Designing a nanobody against an iron-sulfur cluster assembly protein

The target is an iron-sulfur cluster assembly protein from unclassified Candidatus Peregrinibacteria.

Target sequence: MSVYREDIIDLYKNPLNQREIQTPDIAHSGANVLCGDRVRIYLKLADNDDGKIVADASFNGEGCAISIAAASLLTEEIKGMKLEDVLGMNTESMLGILGLTLGPARIKCGVLCLETVQEGIRKVK

Starting nanobody, numbered sequentially along the chain: QVQLVESGGGLVQAGGSLRLSCAASGYHFIIFRLGWYRQAPGKERELVAGIKRYSGRTYYADSVKGRFTISRDNAKNTVYLQMNSLKPEDTAVYYCAAENIRTGRYDYWGQGTQVTVSS

Folding the sequences together gives this model.
């Protein structure tokens, strides 16, 4: 009875964008030391008139259902977004994408991928 | 299976407004984007507007920008197309379509709703 939403379970079992980009513009790793979740984010960037956008996004990782589903949805969501808009995302944005209310212990699982993407972007700037 | 049901079509005079609705049901967790296409008699089906289900980001065909607005209600799994300043050339069957998250293509379609704009 404590089963997550069907799409969370499906994305855990069949992740989106779980692959390596061969020549990424950004590659960055993050970990949640409390539960052992790990993620590596790959971004390919393109230029447009308004600055850089995410042309492709992918990840590899190990962890709980929430962390894997979050990475799947986030990497799909940020394709086509400006880097400044990705940096403007927060915990509320990520929880909204997941469609879940998470307790304090689980929030870290849900936002690890977002924090990793944002850290990767800041490192390049 | 994903089912898409359109409503809100009808006859309206030029300059008028209509609001279309599309309710999605079934295995909707595989839907990443929802959109509206239209097909006028003797013409090919064309994209009108779309919305990302999770983020709410929108996009529009140039022919409808400023006149049409797509919006969503995720609690009801429903998207809306508000059509203002309607013109006779907007006359078409309007179809709701959903993008399969796994293929990245609009694989799911409703039966369509007729919009007729008279001069």
């Amino acid at each position: 009875m404590s089963v997550y939403r069907e799409d969370i379970i499906d994305l855990y079992k069949n992740p989106l964008n779980q692959r390596e980009i061969q020549t990424p513009d950004i590659a960055h790793s993050g970990a949640n030391v409390l539960c052992g979740d790990r993620v590596r984010i790959y971004l390919k960037l393109a230029d447009n008139d308004d600055g850089k956008i995410v042309a492709d996004a992918s990840f590899n990782g190990e962890g709980c259902a929430i962390s894997i589903a979050a990475a799947s949805l986030l990497t799909e969501e940020i394709k086509g977004m400006k880097l400044e808009d990705v940096l403007g995302m927060n915990t509320e944005s990520m929880l909204g994408i997941l469609g879940l209310t998470l307790g304090p212990a689980r929030i870290k699982c849900g936002v690890l991928c977002l924090e990793t993407v944002q850290e990767g972007i800041r490192k390049v700037k | 299976q994903v089912q898409l049901v359109e409503s809100g079509g009808g006859l309206v005079q030029a300059g008028g407004s209509l609001r279309l609705s599309c309710a999605a049901s079934g295995y909707h967790f595989i839907i990443f984007r929802l959109g509206w296409y239209r097909q006028a008699p003797g013409k090919e089906r064309e994209l009108v507007a779309g919305i990302k289900r999770y983020s709410g980001r929108t996009y529009y065909a140039d022919s409808v920008k400023g006149r049409f607005t797509i919006s969503r209600d995720n609690a009801k799994n429903t998207v809306y197309l508000q059509m203002n300043s309607l013109k006779p050339e907007d006359t078409a069957v309007y179809y709701c379509a959903a993008e399969n998250i796994r293929t990245g293509r609009y694989d799911y379609w409703g039966q369509g709703t007729q919009v007729t704009v008279s001069s």

All structures and binding effects described here are predicted by computation, and none has been measured in a laboratory.

What happens when the binder's Arg57, in CDR2, becomes Val? The replacement is predicted to stabilize the complex. Arginine lies against target Met81, while valine meets both Gly80 and Met81, so a compact nonpolar side chain may suit this patch. The pose also shifts: binder Ile30 and Ile31 reach target Leu73 and Leu11, and binder Lys52 hydrogen-bonds to the target backbone at Glu76 instead of Glu77. Binder Phe32 leaves target Glu76, and binder Tyr54 loses its hydrogen bond to target Asp7, so the gain need not be purely local. This design becomes the reference, the best so far and the basis for further replacements.

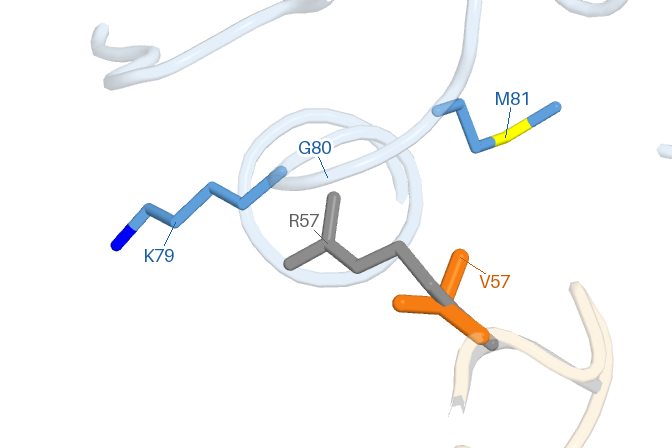
Arg57 to Val near target Lys79, Gly80 and Met81, with the old binder laid onto the new pose, the old side chain gray, the new one orange and target residues blue. The close-ups each come from a single predicted structure, whose polar contacts are dashed; the description keeps to bonds found in a majority of the models.

How does Tyr54 to Lys, also in CDR2, fare? It is predicted to destabilize the complex. In the reference, the tyrosine rests on target Ser93, Gly96 and Ile97, and its backbone hydrogen-bonds to Glu77. The lysine design cannot be placed reliably. A thin, flexible chain may be a poor substitute for a broad, flat group.

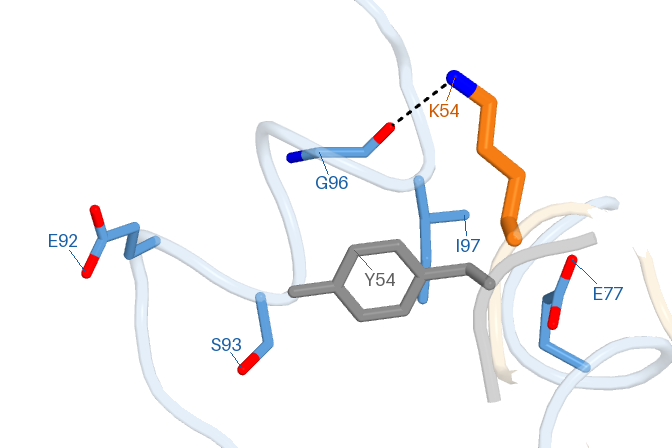
Tyr54 to Lys, with target Glu77, Ser93, Gly96 and Ile97.

What does Ile30 to Leu do in CDR1? Predicted stability is about the same, and Ile30 stays. Isoleucine fits against target Asp7, Leu73 and Leu98, whereas leucine only grazes Asp7. Binder Ile31, Lys52 and Arg102 lose some packing too. The contacts do not explain why these losses cost so little.

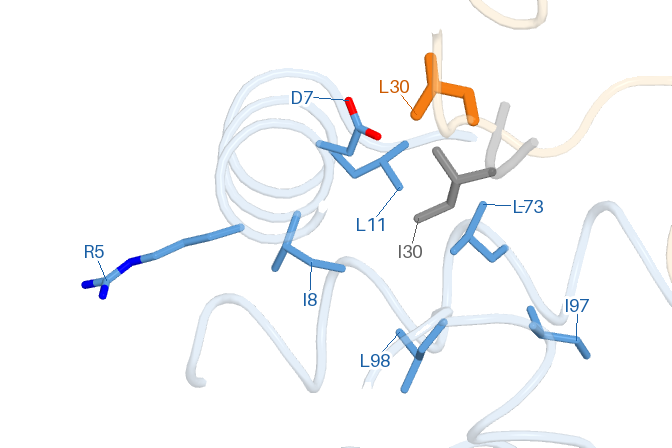
Ile30 to Leu, with target Asp7, Leu11, Leu73 and Leu98.

What follows from Ser55 to Asn in CDR2? The prediction is a destabilized complex. Serine nestles against target Glu77 and Met81, with hydrogen bonds to both the side chain and backbone of Glu77. No dependable pose emerges with asparagine, which is also polar but may be too large for this close arrangement.

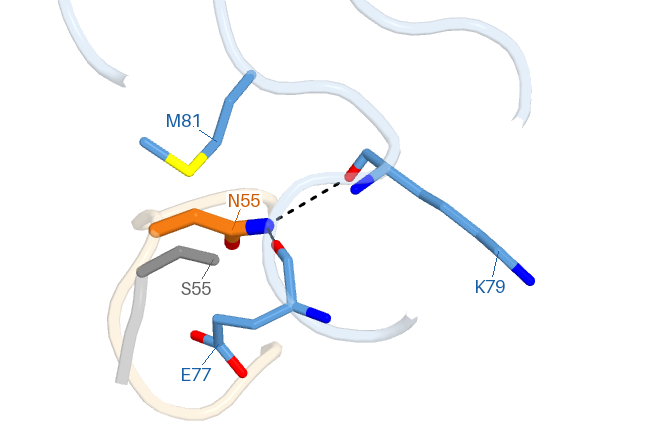
Ser55 to Asn, with target Glu77, Lys79 and Met81.

And if the binder's Tyr54 becomes Ser? This is predicted to destabilize the complex greatly, leaving the binder's placement uncertain. Serine keeps a hydroxyl but is probably too short to cover target Ser93, Gly96 and Ile97 as the ring does. The position seems to need reach and packing surface.

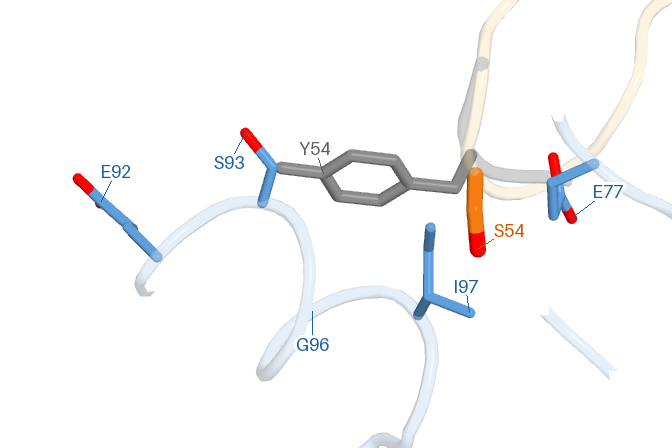
Tyr54 to Ser, with target Glu77, Ser93, Gly96 and Ile97.

What is the effect of Tyr27 to Gly in CDR1? The complex is predicted to be about as stable as before, so the reference keeps its tyrosine. Neither residue makes lasting contact with the target in these designs, which may be why removing the ring matters little.

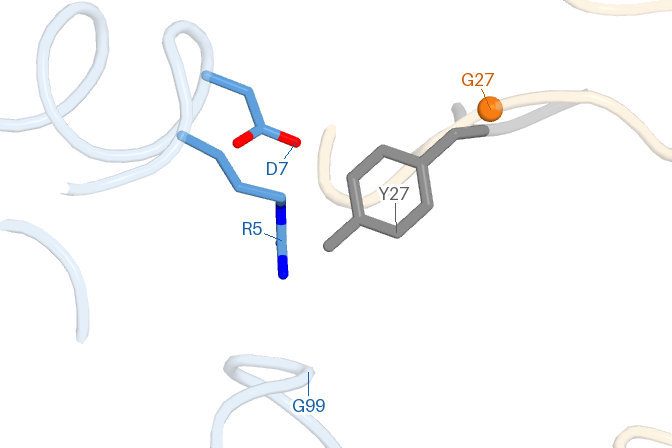
Tyr27 to Gly, with target Arg5, Asp7 and Gly99.

How does the complex respond to Arg102 to Lys in CDR3? The replacement is predicted to destabilize it. Arginine forms a salt bridge with Asp10 on a target helix, hydrogen-bonds to the backbone of Asn14 in the adjoining loop, and lies along Asn14 and Leu16. Lysine keeps the salt bridge but loses the loop, and binder Ile31, Lys52 and Ser55 also give up contacts. Charge alone appears insufficient, since arginine's branched tip can serve several partners at once.

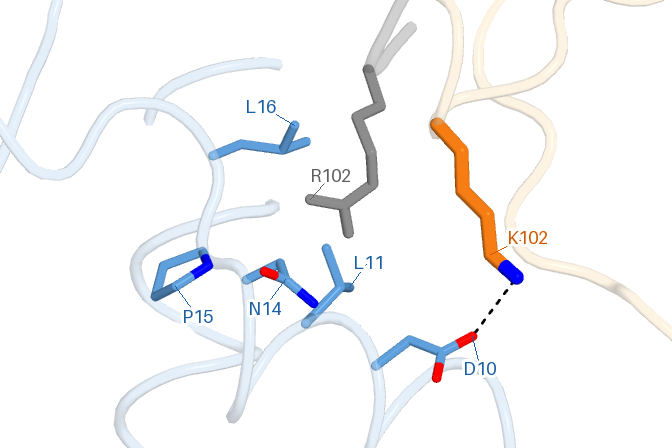
Arg102 to Lys, with target Asp10, Asn14 and Leu16.

What about Arg102 to Trp? A large destabilization is predicted, and the binder finds no clear pose. Tryptophan offers a flat surface but cannot form the salt bridge to target Asp10, and its rigid bulk may fit poorly beside Asn14 and Leu16. The binder retains Arg102.

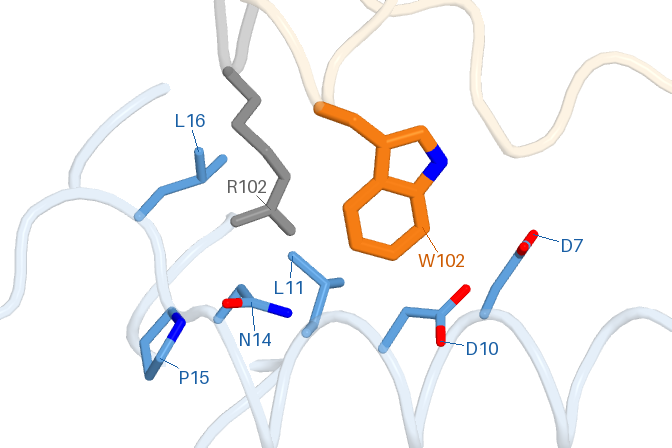
Arg102 to Trp, with target Asp7, Asp10, Asn14 and Leu16.

What comes of Lys52 to Glu in CDR2? It is predicted to destabilize the complex severely. Lysine donates hydrogen bonds to the target backbone at Glu76 and Lys79 and leans on Glu77. The new design has no trustworthy pose, but a charged glutamate cannot donate those bonds and would probably be repelled by the target's two glutamates.

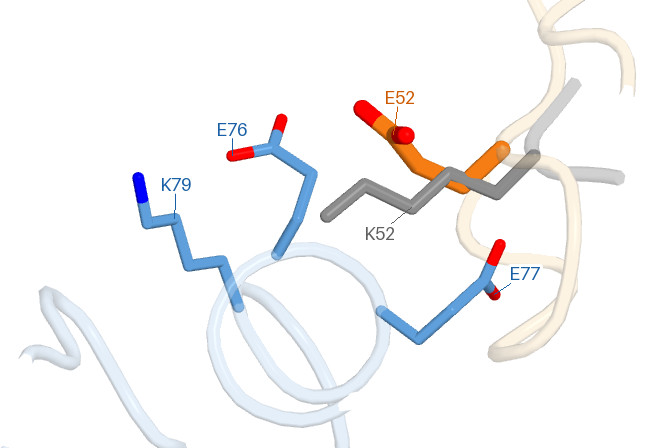
Lys52 to Glu, laid onto the earlier design's pose, with target Glu76, Glu77 and Lys79.

How does the binder fare with Ser55 to Arg? This replacement is predicted to destabilize the complex. Serine's hydrogen bonds to target Glu77 and its packing against Met81 vanish, and arginine finds no steady partner despite the nearby negative charge. Elsewhere, binder His28 meets target Glu6, while binder Tyr54 gains a hydrogen bond to target Ser93 and leaves Gly96. As with asparagine, the likely lesson is that position 55 needs to be small.

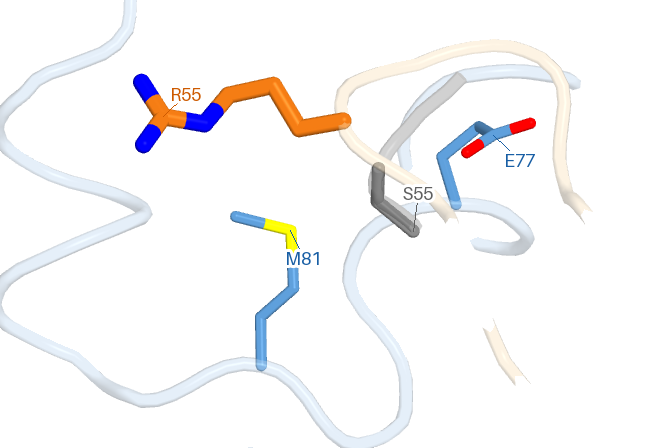
Ser55 to Arg, with target Glu77 and Met81.

What if the binder's Lys52 becomes Leu? The complex is predicted to be strongly destabilized, with no well-defined pose. Leucine's side chain cannot hydrogen-bond to the target backbone at Glu76 and Lys79. Because it brings no negative charge, the result suggests that losing lysine's charged tip is costly even without repulsion.

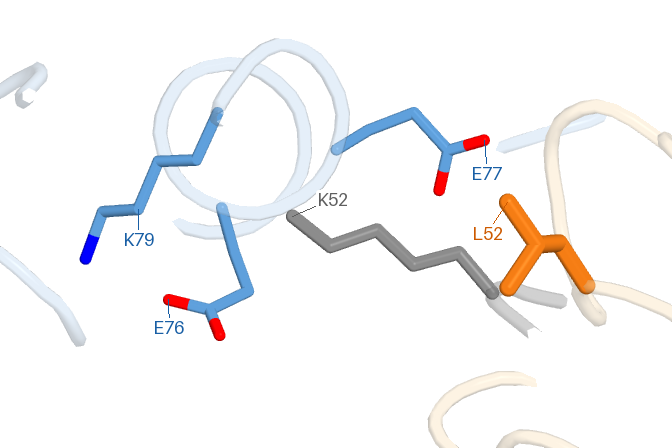
Lys52 to Leu, with target Glu76, Glu77 and Lys79.

And Lys52 to Asn? It is predicted to destabilize the complex, though less than glutamate or leucine. Its pose is also unresolved. Asparagine can donate hydrogen bonds, which may soften the loss, but it lacks the length and charge that lysine brings to the target around Glu76 and Glu77. The reference keeps Lys52.

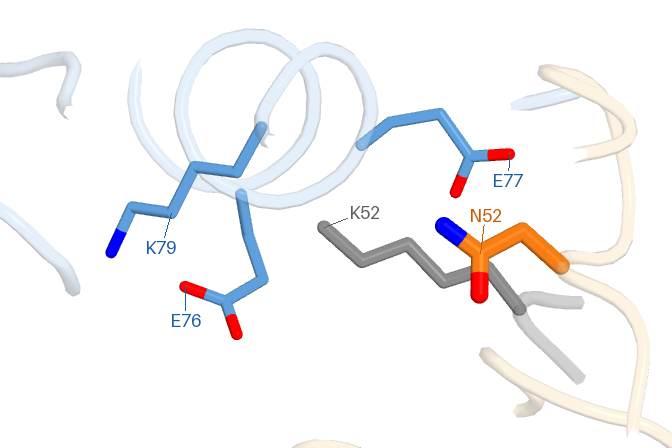
Lys52 to Asn, with target Glu76, Glu77 and Lys79.

What does Arg33 to Gly do in CDR1? It is predicted to destabilize the complex sharply. Arginine only brushes target Glu76, yet the glycine design has no reliable pose, so direct contacts do not explain the result. Arginine might attract the acidic surface from a distance, or glycine might loosen the binder's backbone.

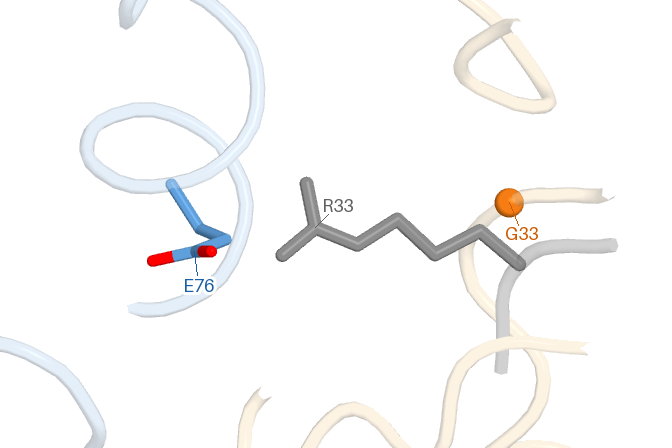
Arg33 to Gly, with target Glu76.

What happens with Tyr54 to Arg in the binder? This is predicted to stabilize the complex greatly. The pose shifts, and where tyrosine lay on target Ser93, Gly96 and Ile97, arginine packs against Leu73 and Ile97, hydrogen-bonds to the Ile97 backbone and forms a salt bridge with Asp7. These gains apparently outweigh the like charge of nearby target Arg5. Binder Phe29 now meets target Asp7, and binder Phe32 meets Glu76 and Glu77, while binder Ile30 and Ile31 lose packing. Given the lysine result, arginine's reach and flat, hydrogen-bonding tip probably matter alongside its charge. This design becomes the reference.

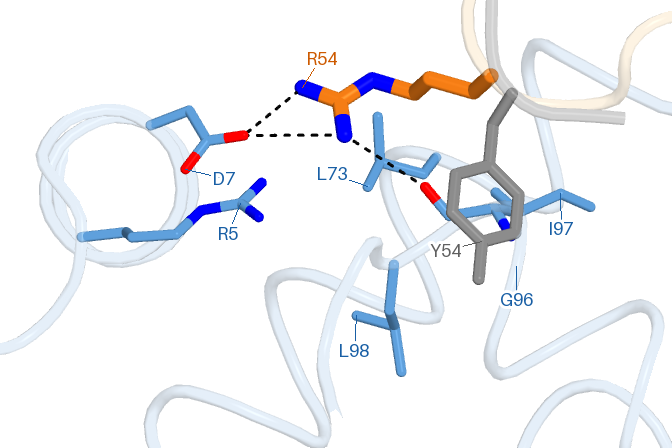
Tyr54 to Arg, with the old binder laid onto the new pose, beside target Arg5, Asp7, Leu73 and Ile97.

How does Phe32 to Trp in CDR1 compare? Predicted stability is essentially unchanged, and Phe32 stays. Either ring rests on target Glu76 and Glu77, so the larger one seems to add little. New packing by binder Phe29 on target Glu6, and by binder Lys52 on target Glu77, brings no clear benefit.

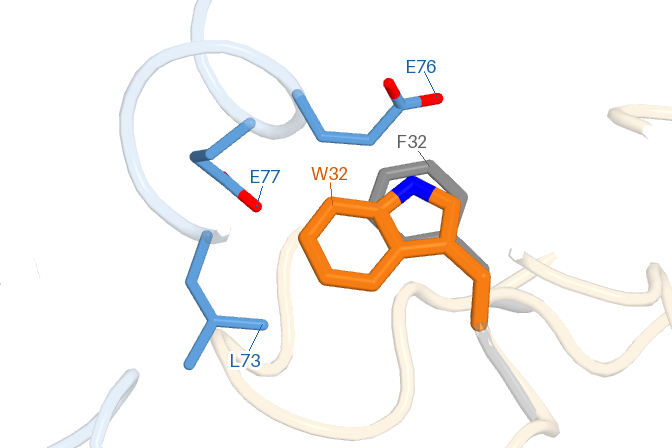
Phe32 to Trp, with target Leu73, Glu76 and Glu77.

What is the effect of His28 to Ile in CDR1? The replacement is predicted to stabilize the complex, and it is carried forward. Neither residue holds a steady contact with the target. Neighboring binder Phe29 gains packing against target Arg5, while binder Arg54 loses its hydrogen bond to the target's Ile97 backbone. The benefit may come indirectly through the loop's shape, though the contacts do not settle this.

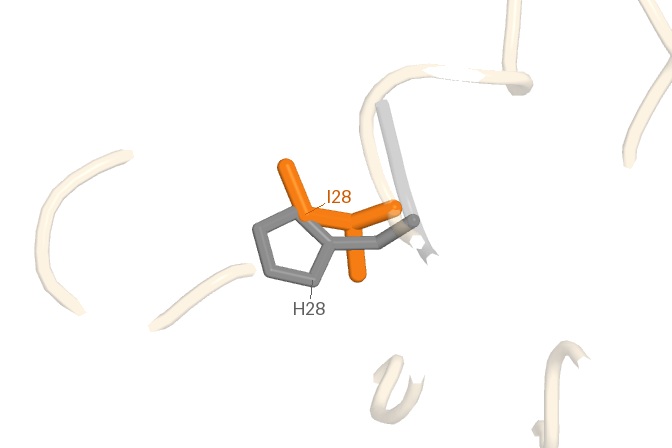
His28 to Ile, with no target residue close enough to be drawn.

Which design is best overall? The one combining His28 to Ile, Tyr54 to Arg and Arg57 to Val is predicted to form a far more stable complex than the starting nanobody, and its interface is modelled with confidence.

Final sequence: QVQLVESGGGLVQAGGSLRLSCAASGYIFIIFRLGWYRQAPGKERELVAGIKRRSGVTYYADSVKGRFTISRDNAKNTVYLQMNSLKPEDTAVYYCAAENIRTGRYDYWGQGTQVTVSS

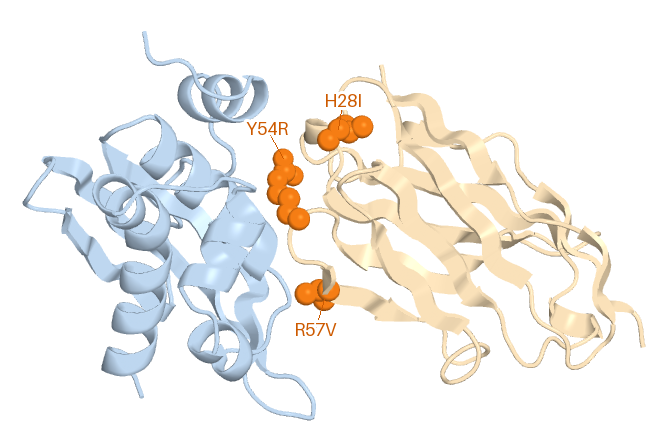
The whole final complex, with the target pale blue, the binder pale orange and the side chains that differ from the start as orange spheres.

What does this target want from a binder? The predictions favor long, positively charged hydrogen-bond donors at particular sites. Binder Arg54 pairs with target Asp7 while lying on Leu73 and Ile97. Binder Arg102 pairs with target Asp10 and holds the loop at Asn14 and Leu16. Binder Lys52 bonds to the target backbone at Glu77, a residue also engaged by the small, polar Ser55 of the binder.

Around these, the favored design packs rings and nonpolar side chains: binder Tyr27 on target Glu6, Phe29 on target Arg5 and Asp7, Phe32 on target Glu76 and Glu77, and Ile101 on target Leu16 and Glu76. The predictions also favor Ile28, Arg33 and Val57 in the binder, although none is a main contact in the final complex. They disfavor lysine or serine at 54, lysine or tryptophan at 102, acidic or shorter neutral side chains at 52, larger ones at 55, and glycine at 33.